# Changing a nanobody against a colicin D immunity protein domain

The target is a bacterial colicin D immunity protein domain-containing protein.

Target sequence: MTKREQLYYLLEAFKRGEYDIPTFCEAYQDVFYPDIPYDELTHSELAVFDALGEVVARFSPHEDDFKACPGFYRTAKEIEAAIQKASSDLSKQS

Starting nanobody, numbered sequentially along the chain: DVQLQESGGGLVQAGGSLRLSCAASGSTISDYMVGWWRQAPGKEREFVARIYGLARPRLADSVKGRFTISIDSAENTLALQMNRLKPEDTAVYYCFAGRLGRYWGQGTQVTVSS

Structure prediction before any mutation:
């Protein structure tokens, strides 16, 4: 599978309930980094996947992290919302 | 543009320690997903560790508990502290920085003798 196919697969697999939030965040980062797939993605796709990457990289399930670094980390609900936004933004591109 | 320069590689006996450094110029390193990948002869590049800003780092299972990754914002450097080294840690270690763009260092050789 190409990286582009893997990124779309992860979005769909999450929608099907195949990934919990922590697992999705790790898998997403493992696909998208380090070799960001410029040759496979349009500019619009790249912008969406890059924005999602930044959000998932800030995910934490640990209350200690939110206390230590207020405003930096993202909750599971915020990750879910970011995934939904990314899927919506990608479906509007034709 | 980000330029990355690795240093700190060398020859070390099994059980020893080594600290790799990656100096960044052209941009602030904490604005990027940064990390270390390694490649042994005849093998594909392997994830070692990554960190983004203030987030908790992620390390590969094979190095958890032995390696630590950190950013020094004052020096604009990324570090990899490698403890309890094993012969299977022998590889060229590459620094990576990525966000809309991707940047690699030239690599630094780490050799762990038994």
């Amino acid at each position: 599978m190409t990286k582009r196919e893997q990124l779309y697969y992860l979005l769909e697999a999450f929608k099907r309930g195949e990934y919990d939030i922590p697992t999705f965040c790790e898998a997403y980062q493992d696909v998208f980094y380090p070799d960001i797939p410029y040759d496979e993605l349009t500019h619009s796709e790249l912008a969406v996947f890059d924005a999602l990457g930044e959000v998932v990289a800030r995910f934490s399930p640990h209350e200690d992290d939110f206390k230590a670094c207020p405003g930096f980390y993202r909750t599971a609900k915020e990750i879910e919302a970011a995934i939904q936004k990314a899927s919506s933004d990608l479906s509007k591109q034709s | 543009d980000v330029q990355l320069q690795e240093s700190g590689g060398g020859l070390v006996q099994a059980g020893g320690s080594l600290r790799l450094s990656c100096a960044a110029s052209g941009s602030t390193i904490s604005d990027y997903m940064v990390g270390w990948w390694r490649q042994a002869p005849g093998k594909e590049r392997e994830f070692v560790a990554r960190i983004y800003g203030l987030a908790r780092p992620r390390l590969a299972d094979s190095v958890k508990g032995r390696f630590t990754i950190s950013i020094d914002s004052a020096e604009n450097t990324l570090a990899l502290q490698m403890n309890r080294l094993k012969p299977e840690d022998t590889a060229v270690y590459y620094c990576f920085a990525g966000r809309l763009g991707r940047y690699w260092g030239q690599g630094t050789q780490v050799t762990v003798s038994s």

Every structure and outcome here is a computed prediction, and none has been tested in the laboratory.

## L54G

We begin with the starting nanobody as our baseline and make L54G in CDR2. This mutant is predicted to bind far worse. The leucine rests against target C69 and F72, while its backbone hydrogen-bonds to target Y73. With glycine, the binder has no reliable placement, plausibly because it loses that nonpolar side chain and the loop becomes floppier. We keep the leucine.

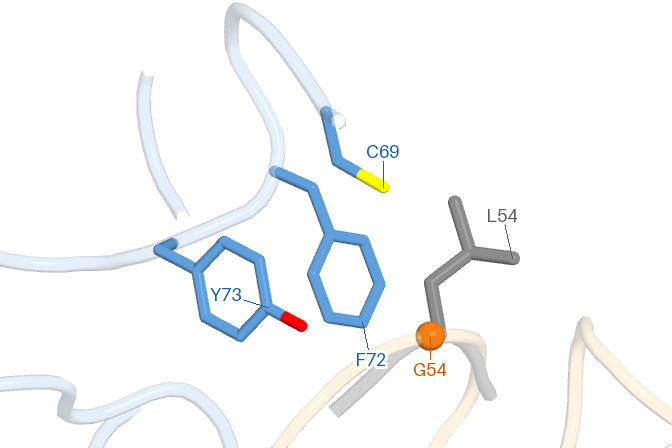
L54G beside target C69, F72 and Y73, with the old side chain in gray, the new residue in orange and target residues in blue. Dashes in these pictures mark polar contacts in a single prediction; the discussion ignores those that don't recur across predictions.

## A55N

One position along, A55N is predicted to be deleterious. The alanine lies against the ring of target F72. Asparagine is larger and polar, and it may fit poorly in the loop as it stands, although the complex is too uncertain to show how. The baseline stays.

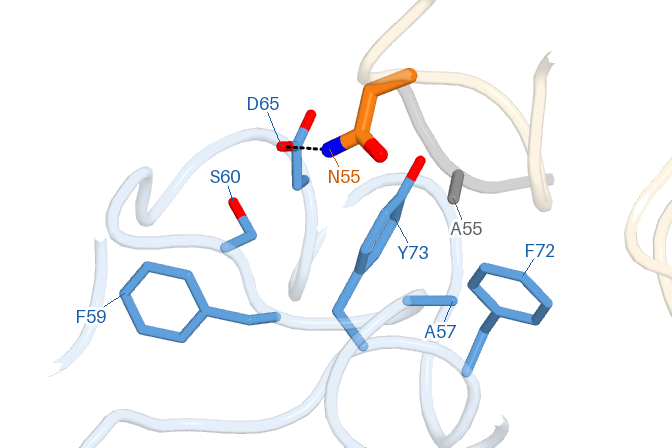
A55N with target A57, F59, F72 and Y73.

## A55W

Tryptophan at the same position, A55W, is predicted to bind much worse. You might imagine its ring stacking on target F72, where the alanine sits, but no dependable arrangement emerges. A reasonable inference is that there is too little room for such a large side chain, and we leave it behind.

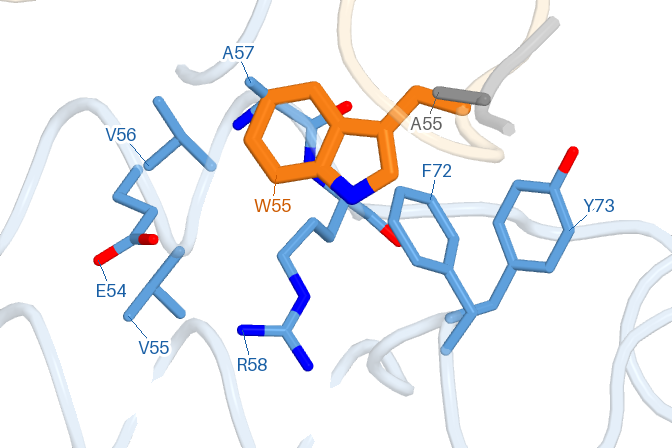
A55W overlaid on the baseline's pose, near target A57, R58, F72 and Y73.

## R50L, F96M, G98S and R99Q

Together, R50L, F96M, G98S and R99Q are predicted to be strongly deleterious. In the baseline, binder R50 forms a salt bridge with target D30 and leans on Q29, while binder R99 pairs with target E54. Binder F96 covers target P34, and G98 only grazes the surface.

The mutant cannot be placed with confidence. Removing positive charges that face acidic helices is a likely cost, but we cannot divide the blame among the changes. None is kept.

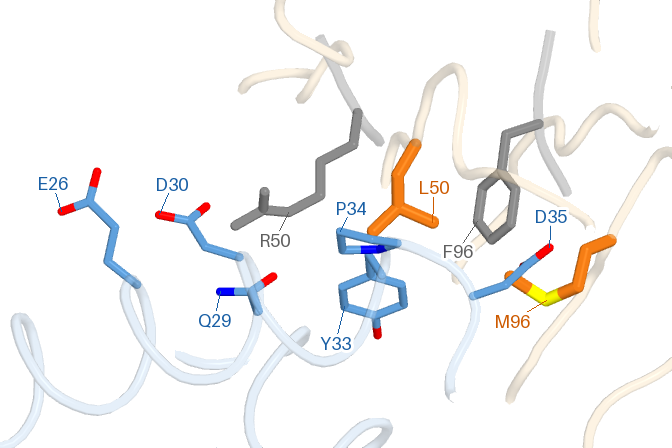
R50L and F96M with target Q29, D30, Y33 and P34.

## R56K

Next is R56K in CDR2, which is predicted to bind worse. The arginine makes a salt bridge with target D65. Lysine keeps the charge, yet its position at the interface is unresolved. Charge alone may be insufficient here, since arginine reaches farther and can donate hydrogen bonds to both oxygens of a carboxylate. Arginine stays.

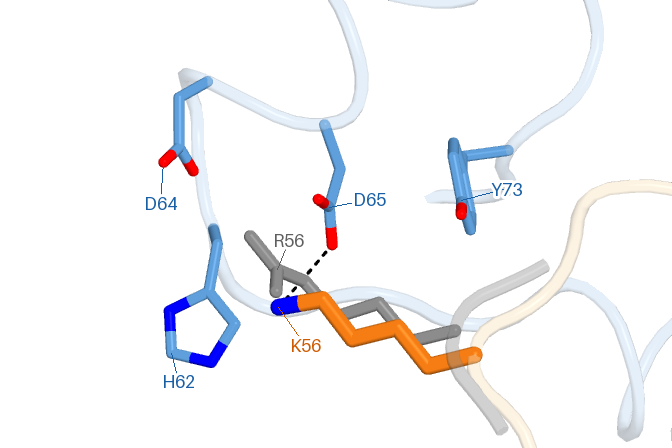
R56K near target H62, D64, D65 and Y73.

## G53F, L54G, A55S and L100G

The mutant carrying G53F, L54G, A55S and L100G is predicted to bind far worse. Binder residues 53 to 55 face the target loop around F72, while L100, in CDR3, touches target D50 and hydrogen-bonds to it through the backbone. We get no trustworthy picture of the new contacts. L54G was very damaging alone and could account for the result, so we learn little about its companions and discard the set.

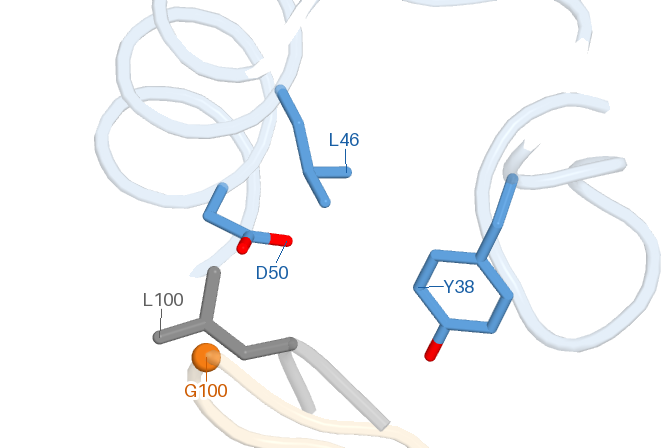
L100G, one of this mutant's changes, with target Y38, L46 and D50.

## L100G

On its own, L100G is predicted to bind better. Glycine gives up the leucine's packing and backbone hydrogen bond with target D50, and merely brushes that region. Nearby, binder R102 gains hydrogen bonds to the backbone of target F32 and P34, and packs against target Y33 in place of Y38. Binder Y52 loses its contacts with target E54.

Perhaps a more flexible CDR3 lets R102 settle in a way that outweighs those losses in this setting. This mutant becomes the baseline.

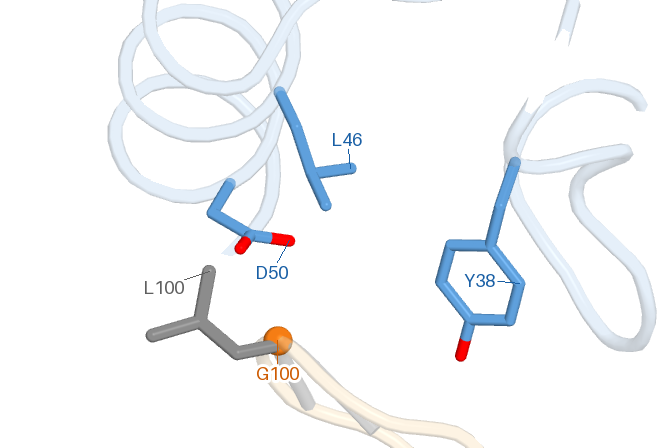
L100G facing target Y38, L46 and D50.

## R56Y and R99F

The pair R56Y and R99F is predicted to be highly deleterious. Binder R56 lies against target H62 and pairs with D65, and binder R99 pairs with target E54. Neutral aromatic rings cannot replace those salt bridges, which may be why no convincing complex forms. Either change could be responsible, and we retain both arginines.

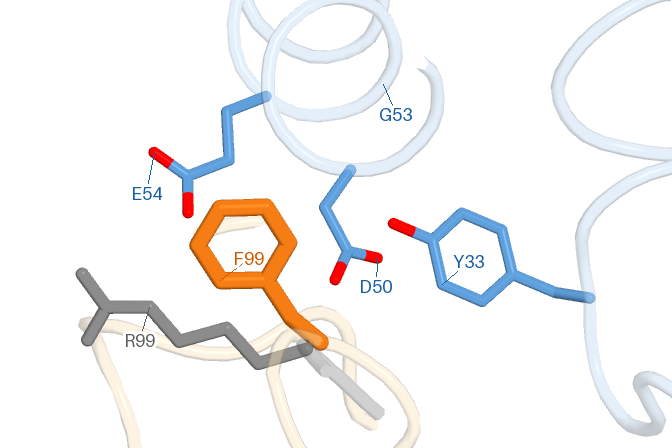
R99F superimposed on the baseline's pose, with target Y33, D50 and E54.

## R50S, G53V, G100N and G101F

With R50S, G53V, G100N and G101F, the nanobody is predicted to bind much worse. Serine cannot reproduce the salt bridge from binder R50 to target D30. The replaced glycines make little contact, but they may allow tight turns or a close approach that larger residues prevent. Both ideas are tentative, because the mutant's orientation is uncertain. The baseline is unchanged.

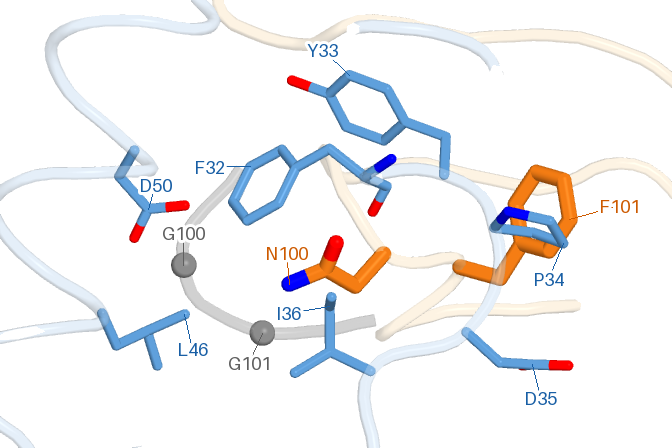
G100N and G101F laid onto the baseline's pose, near target Y33, I36, L46 and D50.

## M33I

Moving to CDR1, M33I is predicted to be deleterious. The methionine sits against target Y33, and isoleucine keeps that contact while also reaching target A57. The contacts do not explain the decline, so notice that touching more of the target need not improve a design. We do not carry this mutant forward.

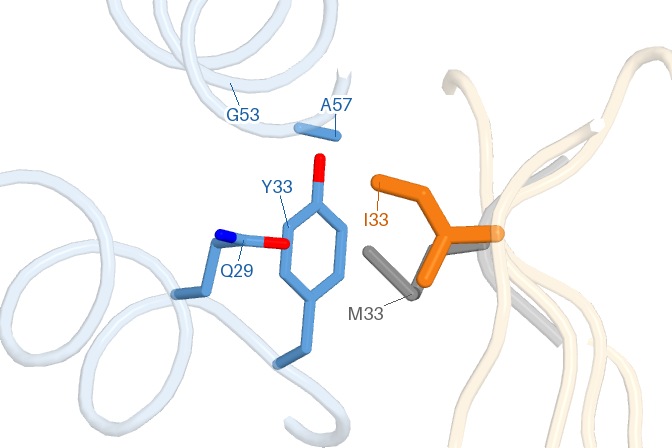
M33I among target Q29, Y33, G53 and A57.

## G98D

In CDR3, G98D is predicted to bind far worse. Glycine scarcely meets target Y33, whereas aspartate contacts target I36 and hydrogen-bonds to Y38. However, binder F96 loses its packing against target Y33 and P34, and binder R102 loses its hydrogen bond to the backbone of target F32.

The new side chain seems to disturb its neighbors, and it also brings a negative charge toward an acidic surface. We keep glycine.

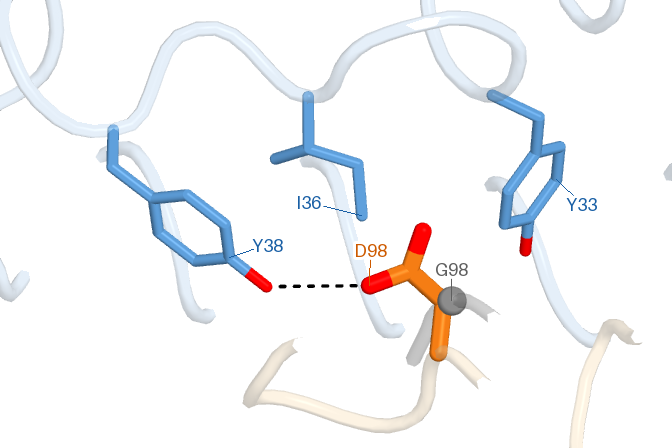
G98D with target Y33, I36 and Y38.

## M33Q, R50Y, L54F and R58Y

Combining M33Q, R50Y, L54F and R58Y is predicted to be severely deleterious. In the baseline, binder R50 and R58 both pair with target D30, and the latter also pairs with target E26. Binder M33 and L54 supply nonpolar contacts with target Y33 and with C69 and F72, respectively.

No clear docking geometry remains. Leaving the acidic patch without positive partners is one plausible cause, though the altered packing may matter too. We drop the whole set.

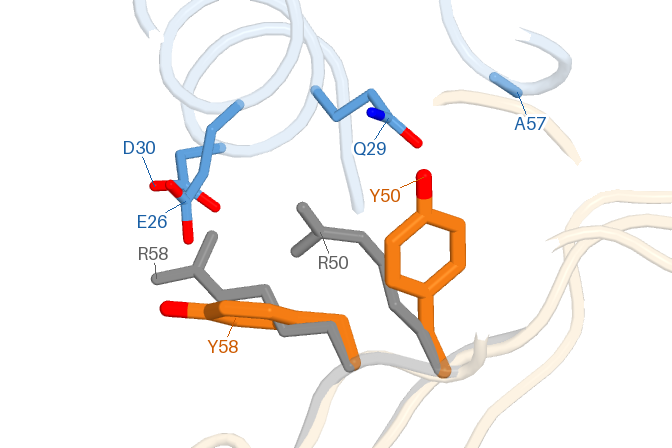
R58Y and R50Y overlaid on the baseline's pose, with target E26, Q29, D30 and A57.

## L54P and A55N

Back in CDR2, L54P with A55N is predicted to be beneficial. Proline preserves the leucine's contacts with target C69 and F72 and the backbone hydrogen bond to Y73, and adds packing against Y73. Asparagine trades alanine's contact with target F72 for one with Y73, and hydrogen-bonds to the backbone of target A57 and F59. Elsewhere, binder R50 gains a salt bridge to target E26 and binder Y52 a hydrogen bond to target R58, while binder R45 loses its salt bridge to target D35.

Remember that A55N alone was unfavorable in the starting design. Proline restricts the backbone and may orient the asparagine toward its partners, but we have no mutant that isolates L54P. Both changes join L100G in the new baseline.

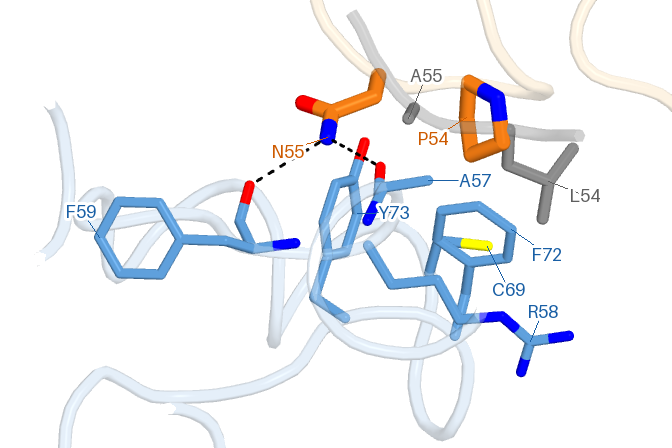
L54P and A55N with target A57, F59, C69, F72 and Y73.

## G53M and R56S

On either side of that pair, G53M and R56S give a mutant predicted to bind much worse. Binder G53 has no persistent contact, while R56 engages target H62 and D65. Serine is too short and lacks the charge to do the same job, and methionine may strain the turn. The modelled complex is too unreliable to separate these possibilities, and neither change is adopted.

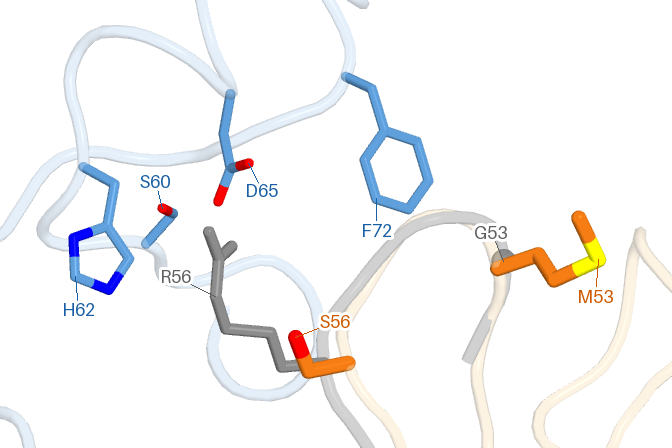
R56S and G53M near target S60, H62, D65 and F72.

## R50N and R102W

The changes R50N and R102W are predicted to be strongly deleterious. Binder R50 now bridges target E26 and D30. Binder R102 lies along target Y33, P34 and I36, hydrogen-bonding to the backbone of F32 and P34. The mutant finds no well-defined position, possibly because the replacements lack arginine's charge and flexible reach. We stay with the baseline.

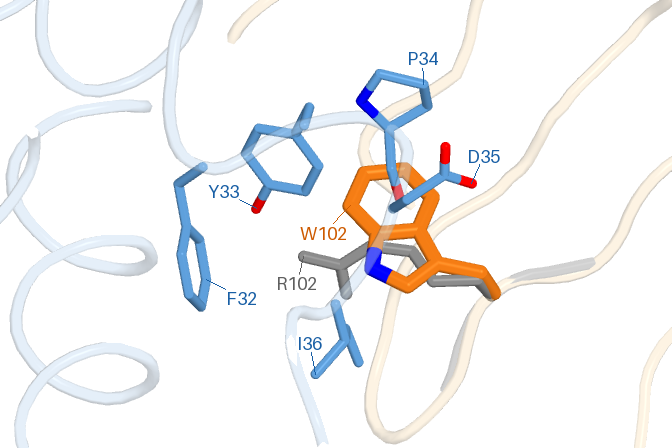
R102W placed on the baseline's pose, beside target F32, Y33, P34, D35 and I36.

## F96H and R102Y

A mutant with F96H and R102Y is predicted to bind far worse. Histidine hydrogen-bonds to the backbone of target P34 but loses phenylalanine's packing against Y33 and P34. Tyrosine keeps the hydrogen bond to the backbone of target F32 and touches Y33, D35 and I36, but loses arginine's contacts with P34. Some hydrogen bonds from CDR2 also shift.

Neither new residue packs against target P34, which suggests that a polar contact is a poor exchange for covering that ring. The lost positive charge may contribute as well. We keep neither change.

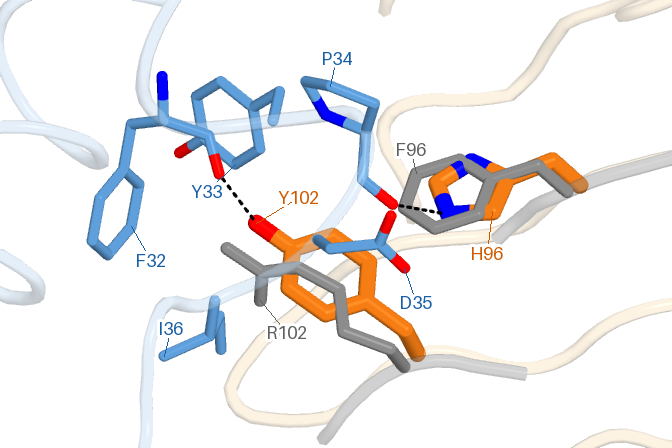
R102Y and F96H along the target stretch from F32 to I36.

## F96L and R102M

At the same positions, F96L and R102M are predicted to be highly deleterious. Leucine lacks the flat ring that meets target Y33 and P34, and methionine cannot donate arginine's side-chain hydrogen bonds. The new contacts cannot be read with confidence, but nonpolar character alone appears insufficient for this pair of positions. The baseline holds.

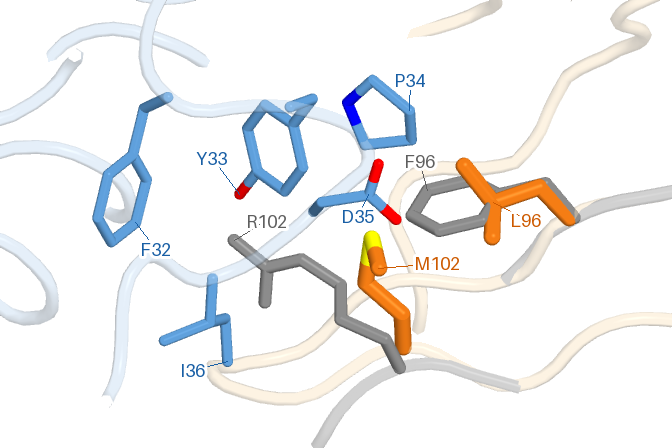
R102M and F96L superimposed on the baseline's pose, with target F32 through I36.

## T28S, M33I, P57G and G100L

The combination T28S, M33I, P57G and G100L is predicted to bind better. Binder positions 28 and 57 make no lasting target contact before or after. Isoleucine again adds target A57 to the contact with Y33. The restored L100 rests on target D50 and makes backbone hydrogen bonds to Y38 and D50.

Around them, binder R99 gains a salt bridge to target D50, binder R50 hydrogen-bonds to target Q29, and binder Y52 packs against target E54. In exchange, CDR2 loses hydrogen bonds to target R58 and F59, along with the proline's packing against target Y73.

Earlier, M33I alone was unfavorable and removing L100 was favorable. Their effects may depend on the surrounding loops, or T28S and P57G may compensate for them. We can credit only the combination, which becomes the baseline.

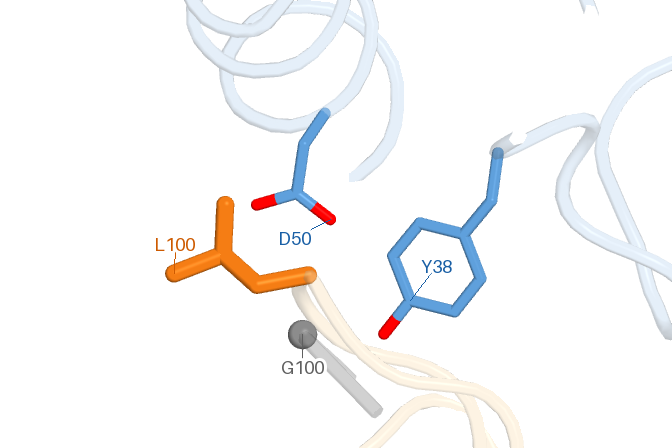
G100L with target Y38 and D50.

## P54E, N55R, G101A and R102L

With P54E, N55R, G101A and R102L, the mutant is predicted to bind much worse. In the baseline, binder P54 and N55 fit against target C69, F72 and Y73. Binder G101 makes a backbone hydrogen bond to target Y38, and binder R102 now forms salt bridges with target D35 and D39. Disturbing both loops at once probably explains why no credible complex emerges, though no single change can be blamed. We set these changes aside.

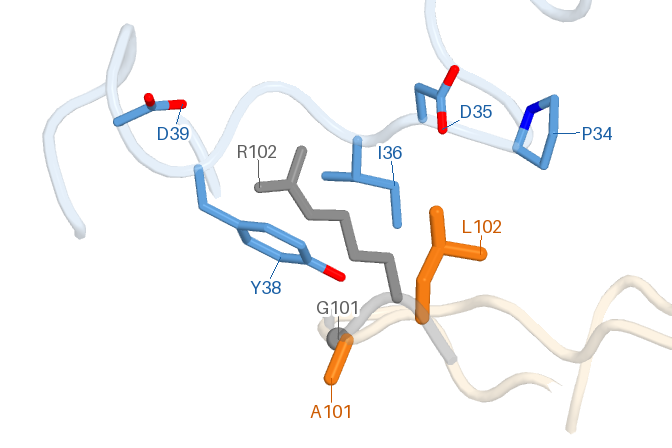
R102L and G101A near target D35, I36, Y38 and D39.

## The resulting design: T28S, M33I, L54P, A55N and P57G

The best design overall carries T28S, M33I, L54P, A55N and P57G, with position 100 back at its original leucine. It is predicted to bind far better than the starting nanobody, and its interface is modelled with confidence.

Final sequence: DVQLQESGGGLVQAGGSLRLSCAASGSSISDYIVGWWRQAPGKEREFVARIYGPNRGRLADSVKGRFTISIDSAENTLALQMNRLKPEDTAVYYCFAGRLGRYWGQGTQVTVSS

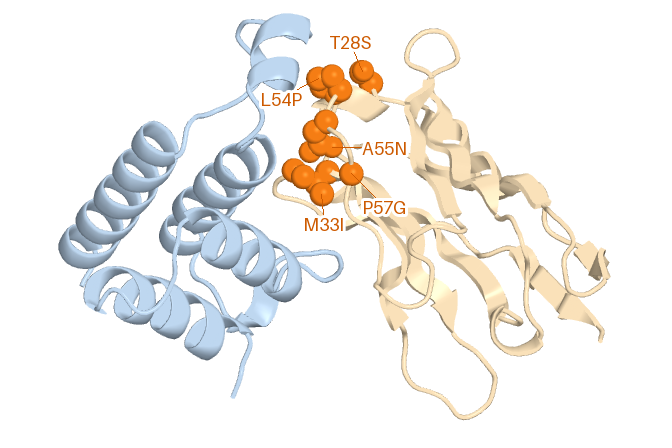
The whole final complex, with the target in pale blue, the binder in pale orange and side chains that differ from the start as orange spheres.

## What this target wants from a binder

The predictions favor arginines facing the target's acidic residues. Binder R50 and R58 serve the target patch at E26 and D30, binder R56 meets target D65, binder R99 lies by target D50 and E54, and binder R102 reaches target D35 and D39. Framework R45 also pairs with target D35. Of these, only R56 is changed alone, and there even lysine falls short.

They also favor nonpolar cover for the target's rings. Binder W37 and F96 sit on target P34, binder I33 on target Y33, and binder Y52 and P54 on target F72. Leucine or proline suits binder position 54, and asparagine at 55 is favored alongside the proline. In CDR3, the backbone from L100 to R102 supplies hydrogen bonds to target Y38 and D50.

On the binder, the predictions argue against glycine at 54, tryptophan at 55, aspartate at 98, and combinations that remove the interface arginines or F96. Choices at binder positions 33, 55 and 100 are best judged in combination, because a change that is unfavorable alone can still belong to a design that is predicted to bind better.